Researcher: The target is an SsgA family sporulation and cell division regulator from an unclassified Streptomyces, possibly just one domain of it, and the design is a 67-residue minibinder.

Target sequence: MSPLLEFPLQARLVTPPATRRIPALLCYDRHDPLAVRAVFPAPPELEAPDTVWIFGRELLEVGLHAPAGIGDVHVRPCGPDRTAVELHAPEGMALIEFGTLELRRFLWRSYALVPQGQEHHNLGLDQDLTELLRRPLQG

Starting binder: SMTLEEELYEKLKEDLPKSVAKYIVMIAMEESEEEALIKVTKYLYEQGFGRNVSMARKLVKEYFKKR

Here is the predicted structure of the unmutated complex.
Amino acid sequence: MSPLLEFPLQARLVTPPATRRIPALLCYDRHDPLAVRAVFPAPPELEAPDTVWIFGRELLEVGLHAPAGIGDVHVRPCGPDRTAVELHAPEGMALIEFGTLELRRFLWRSYALVPQGQEHHNLGLDQDLTELLRRPLQG
Amino acid sequence: SMTLEEELYEKLKEDLPKSVAKYIVMIAMEESEEEALIKVTKYLYEQGFGRNVSMARKLVKEYFKKR
């Protein structure tokens, strides 16, 4: 079983006065079981690196049903079939909208790798192994 | 310069809101190192501070080494 889930989908970037469809990639790695990553590819003509945001899987789950988060990432429902993700940086806030069903599908697939509520089991083992692997003797 | 708890707080609040930094210090004071790291990691991810998890864990580990 692969430790990494990659889930491509389309999102909407809300930049008033415009709204644009943009590609996105949602990632889940069982070696970091509390987190998800949202990857937004840079346009090819700009030759810039992709934008990556890390946030809680549980934050995403809760945010499908009610506003959640007080930090850099906020998640909230924004219509019967849409979910908003706010990405806060010093230079401003980006508002991204996803289809709620697509987010549910991503979460379901992530739960096949690490069940909801069992992240602590995997985190404890991974933390011990990660600490050992950081020692110089292992390179 | 005064207590280890104050030192941890001052470092955390450089990148986190004061209330969050105080909460992390409280966890570190009340729990074992293992439980504190688990609770801090979970809390920061759940609240949308995923970028700060690695730094916060490092600072909490340093606190326990000195304590």

Where do they meet?

Modeller: Every structure and outcome here is a computational prediction, with no laboratory measurement behind it. The binder's third helix and the loop after it lie against target strand residues Ala35 and Ile54 to Gly56, helical Glu58, and loops carrying Leu34, Ile70 to Asp72, and His120. The starting design is our reference until a candidate improves on it.

Researcher: What does V20P do, in the binder's second helix?

Modeller: It gives a better predicted binder and becomes the reference. Val20 only grazes the target's Ile70, and Pro20 makes no lasting contact, so the contacts don't explain the gain. Proline restricts the backbone and might steady the binder's own shape.

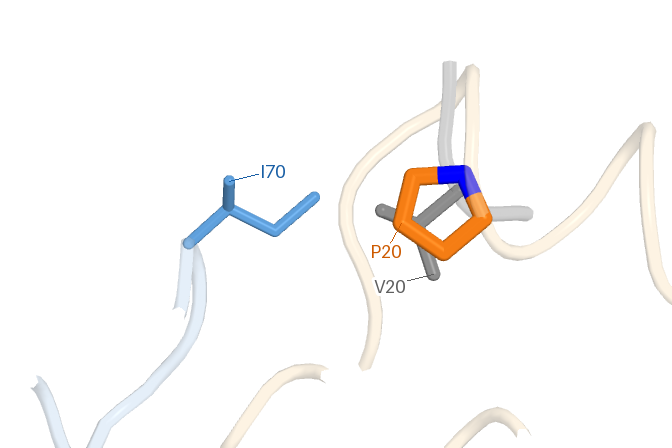
V20P near target Ile70, with the old side chain in gray, the new one in orange and target residues in blue. Here and below, any dashes link polar atoms that lie close in one sampled model; only those that persist from model to model count as bonds in the text.

Researcher: And Y45H, in the third helix?

Modeller: Predicted binding is greatly reduced. Tyr45 rests against the target's Leu34, Ala35, Ile54, Phe55 and Gly56, hydrogen bonds to Asp32, and pairs backbone to backbone with Gly56. With histidine, no reliable bound arrangement emerges. Its smaller, more polar ring probably covers this largely nonpolar patch poorly.

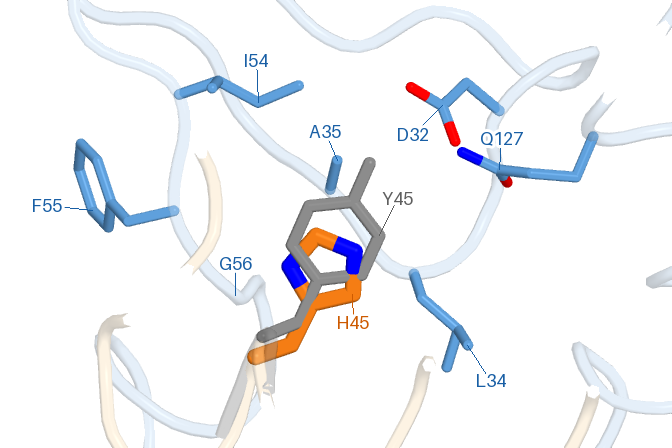
Y45H overlaid on the reference pose, with target Asp32, Leu34, Ala35 and Ile54 to Gly56.

Researcher: How does R51I fare, in the fourth helix?

Modeller: That candidate is a poorer predicted binder. Arg51 lies against the target's Asp72 and forms a salt bridge with it. Isoleucine still touches Asp72 but has no charge to offer, which likely accounts for the loss.

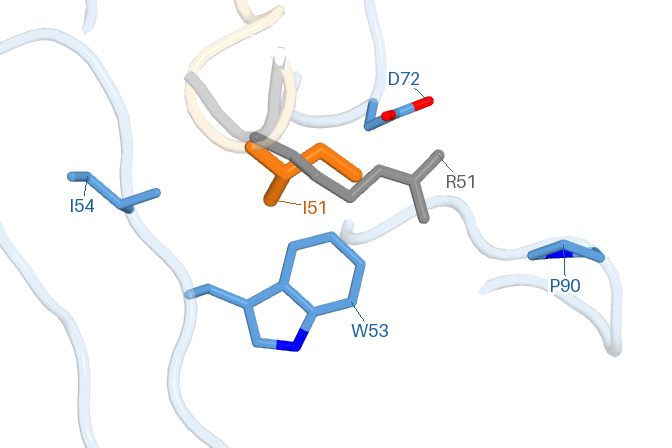
R51I with target Trp53, Ile54, Asp72 and Pro90.

Researcher: What about V53I, in the same helix?

Modeller: It is predicted to be strongly deleterious. Neither valine nor isoleucine keeps a consistent contact with the target, so the interface offers no explanation. The extra methyl group may disturb the binder locally, but that is conjecture.

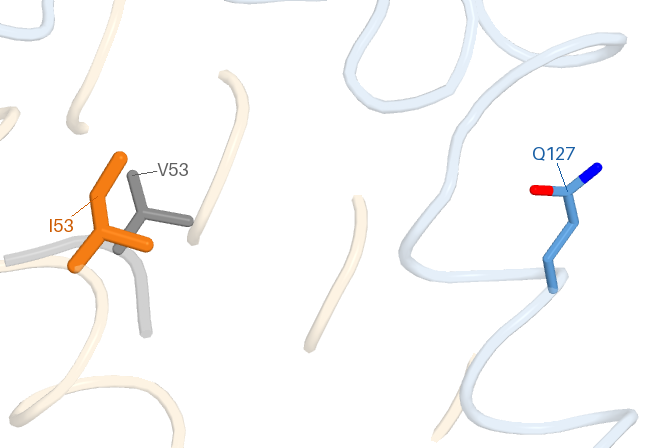
V53I with target Gln127.

Researcher: Back in the third helix, what comes of I38F?

Modeller: Predicted binding is improved, and the reference now carries V20P+I38F. Ile38 touches the target's His120 in the starting design and Leu123 in the V20P design, whereas Phe38 lies against both Leu34 and His120. The broad ring plausibly spans those two loops better. Nearby, the binder's Glu35 gains a hydrogen bond to His120, and its Lys42 settles against Leu34.

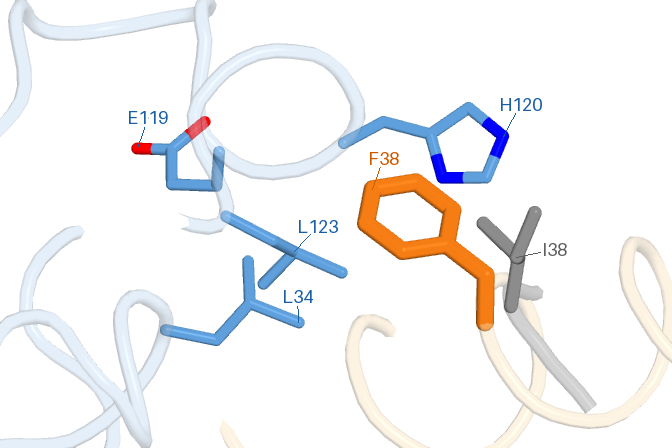
I38F with target Leu34, Glu119, His120 and Leu123.

Researcher: What happens with G48A, in the loop after that helix?

Modeller: The candidate is a much poorer predicted binder. Gly48 makes backbone hydrogen bonds with the target's Asp72 and Val73, while the alanine variant cannot be placed with confidence. So close an approach may leave no room for a methyl group, or may need backbone angles that glycine adopts most easily.

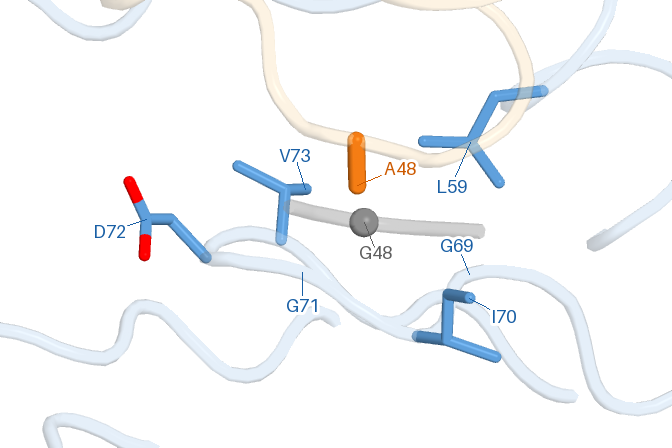
G48A with target Leu59 and Gly69 to Val73.

Researcher: And F38N?

Modeller: Predicted binding is sharply reduced. The reference has Phe38 against the target's Leu34 and His120, but asparagine yields no trustworthy complex. A small polar amide is presumably a weak substitute for the nonpolar surface that phenylalanine, and to a lesser degree isoleucine, supplies.

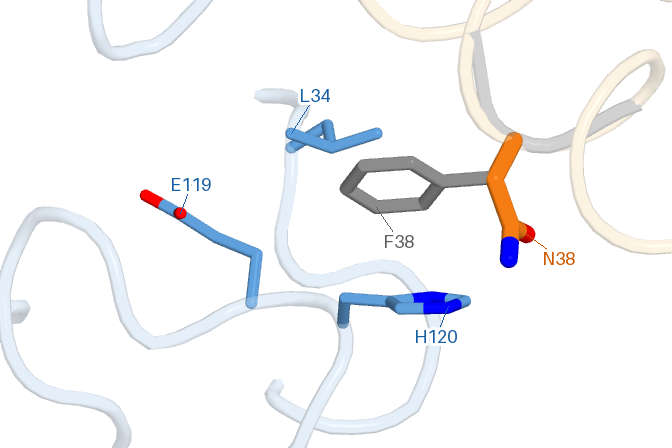
F38N superimposed on the reference pose, with target Leu34, Glu119 and His120.

Researcher: How does Y45I compare with the reference?

Modeller: It is a far poorer predicted binder. Tyr45 still covers the patch from the target's Leu34 to Gly56, and with isoleucine the binding position becomes uncertain. Hydrophobicity alone seems insufficient, since a short, branched side chain lacks the reach and flat face of tyrosine.

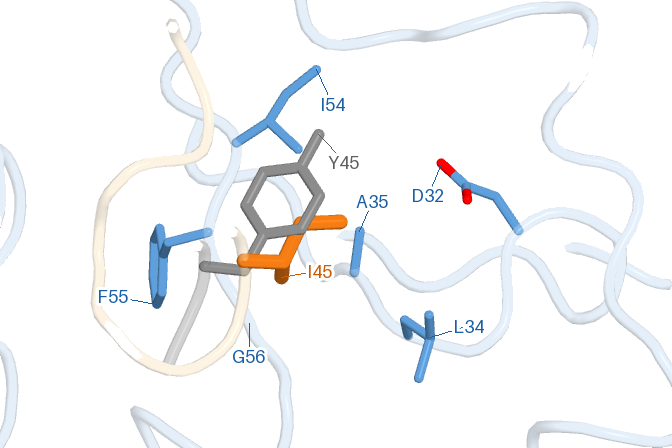
Y45I with target Asp32, Leu34, Ala35 and Ile54 to Gly56.

Researcher: What does G48H give?

Modeller: This edit is predicted to be highly deleterious. As with alanine, there is no convincing complex in which to find Gly48's backbone bonds to the target's Asp72 and Val73. A small side chain and a large polar one both fare badly, suggesting that having any side chain is the difficulty.

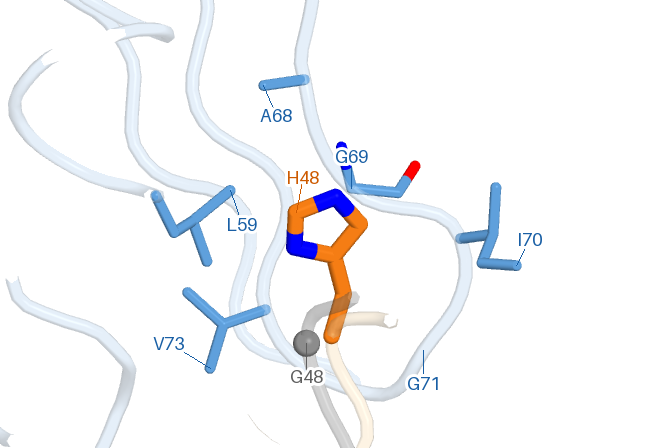
G48H with target Leu59, Ala68 to Gly71, and Val73.

Researcher: What about reversing a charge in the third helix, with E46K?

Modeller: Predicted binding is essentially unchanged, so the reference keeps Glu46. That glutamate lies against the target's Glu58, and lysine holds the contact while adding a salt bridge. Opposite charges look attractive, but the cost of shedding water and ordering a flexible lysine may cancel the benefit.

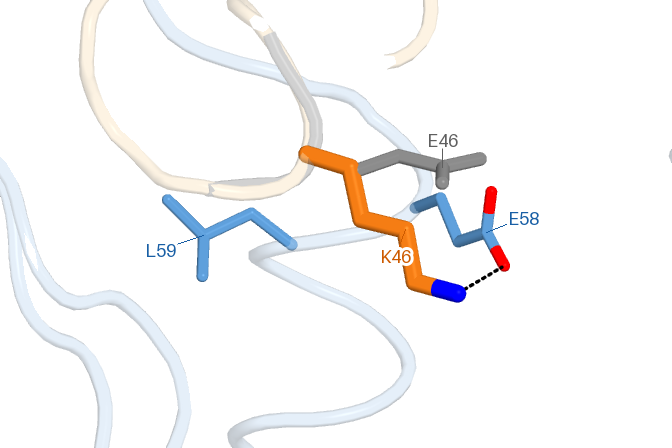
E46K with target Glu58 and Leu59.

Researcher: And Y45E?

Modeller: It makes a much poorer predicted binder. Tyr45's packing and its backbone bond to the target's Gly56 give way to a complex too uncertain to interpret. Glutamate would remove the ring and bring a charge against Leu34, Ala35 and Ile54, where it would probably find little compensation for lost water.

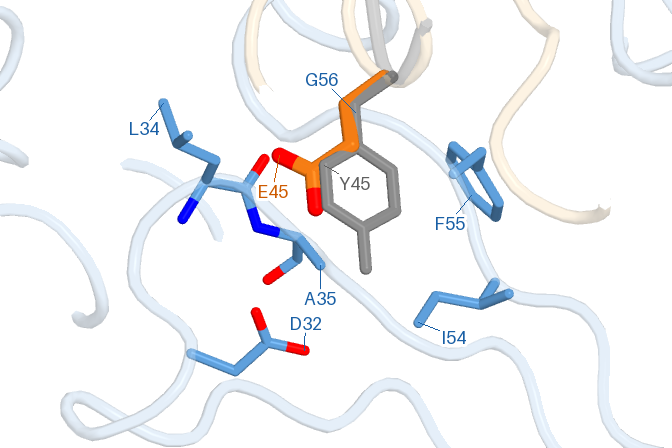
Y45E laid onto the reference pose, with target Asp32, Leu34, Ala35 and Ile54 to Gly56.

Researcher: How does F49V do, in the loop?

Modeller: Predicted binding is reduced by a wide margin. Phe49 leans on the target's Ile70 and Gly71, and the valine variant has no dependable placement. Glycine leaves the target backbone exposed for a flat ring to cover, and valine is probably too small to do that or to support the binder's loop.

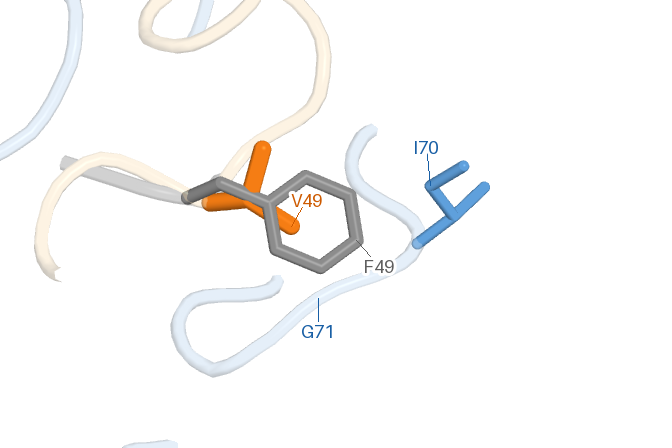
F49V with target Ile70 and Gly71.

Researcher: What is the effect of K42R, in the third helix?

Modeller: It is predicted to be neutral, and Lys42 stays. Both residues rest against the target's Leu34. Each has a long hydrocarbon stem that can lie along a leucine, and arginine's larger charged tip finds no new partner, which may be why they are interchangeable.

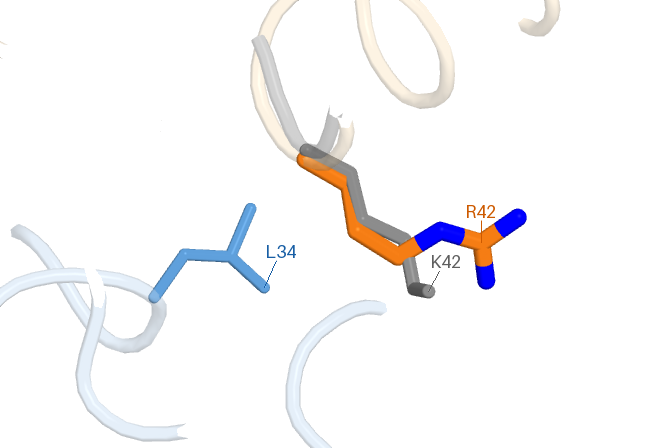
K42R with target Leu34.

Researcher: And E46D?

Modeller: The edit is predicted to be beneficial, making V20P+I38F+E46D the reference. Asp46 sits against the target's Glu58 just as Glu46 does, so the contacts leave the gain unexplained. Since lysine is neutral here and aspartate keeps the negative charge, shorter length may matter more than charge pairing.

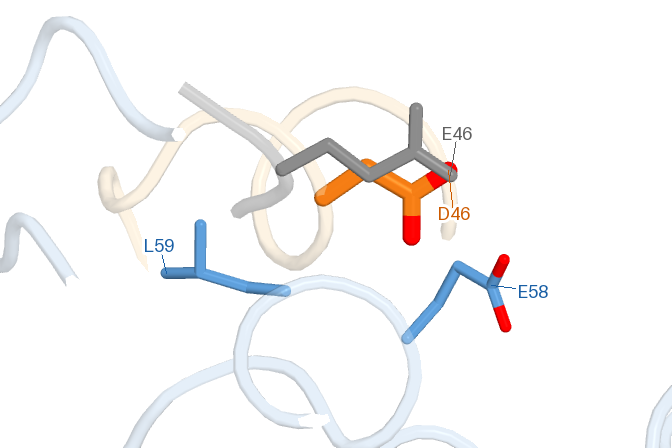
E46D with target Glu58 and Leu59.

Researcher: What does Y45V do on that background?

Modeller: Predicted binding is greatly reduced. Val45 keeps the backbone hydrogen bond to the target's Gly56 and still touches Leu34 and Gly56, but loses tyrosine's contacts with Ala35, Ile54 and Phe55. The backbone bond is apparently not enough without a side chain that fills the patch, in keeping with the other replacements here.

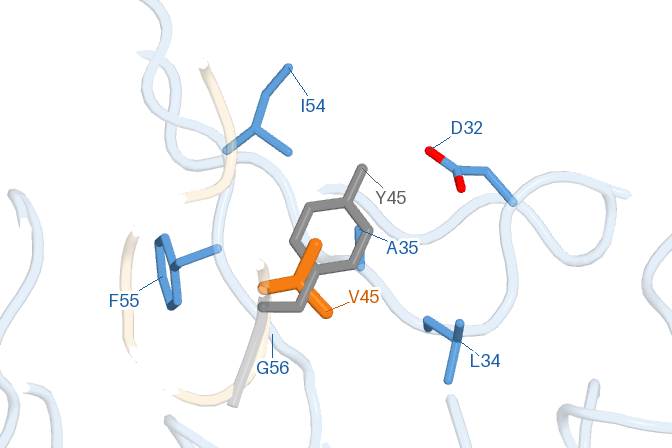
Y45V with target Asp32, Leu34, Ala35 and Ile54 to Gly56.

Researcher: And E34M, in the third helix?

Modeller: Predicted binding is about the same, so the edit is not kept. The binder's Glu34 only brushes the target's His120, and methionine makes no sustained contact. The hydrogen bond from the binder's Glu35 to His120 also disappears at no evident cost, suggesting that it contributes little.

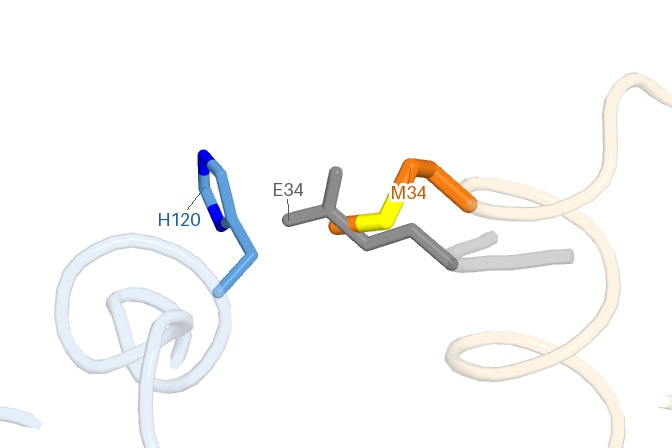
E34M with target His120.

Researcher: Which design comes out best overall?

Modeller: V20P+I38F+E46D, a far better predicted binder than the starting design, with a confidently modelled interface.

Final binder: SMTLEEELYEKLKEDLPKSPAKYIVMIAMEESEEEALFKVTKYLYDQGFGRNVSMARKLVKEYFKKR

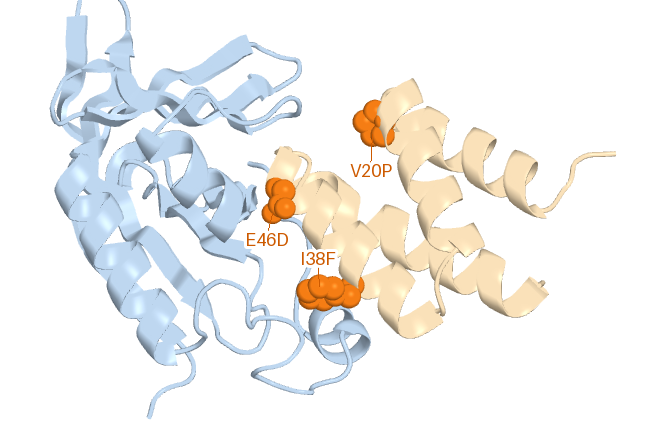
The final complex, with the target in pale blue, the binder in pale orange and the side chains that differ from the start as orange spheres.

Researcher: So what does this target want from a binder?

Modeller: The predictions favor three aromatic side chains and a close backbone fit. The binder's Tyr45 covers the target's Leu34, Ala35 and Ile54 to Gly56. Phe38 reaches Leu34, Glu119 and His120, and Phe49 covers Ile70 and Gly71. Position 48 favors glycine, whose backbone bonds to Asp72 and Val73, while neighboring Gln47 makes backbone bonds to Ile70 and Gly71.

Around that core, they favor arginine at binder position 51, paired with the target's Asp72, and aspartate at 46 beside Glu58. Lysine or arginine serves at 42, and glutamate or methionine at 34. Pro20 and Val53 are preferred for reasons the contacts don't reveal.

The changes to avoid, by these predictions, are smaller or more polar replacements for the aromatics, a side chain at 48, loss of the charge at 51 and extra bulk at 53. An added salt bridge is no guarantee of better predicted binding.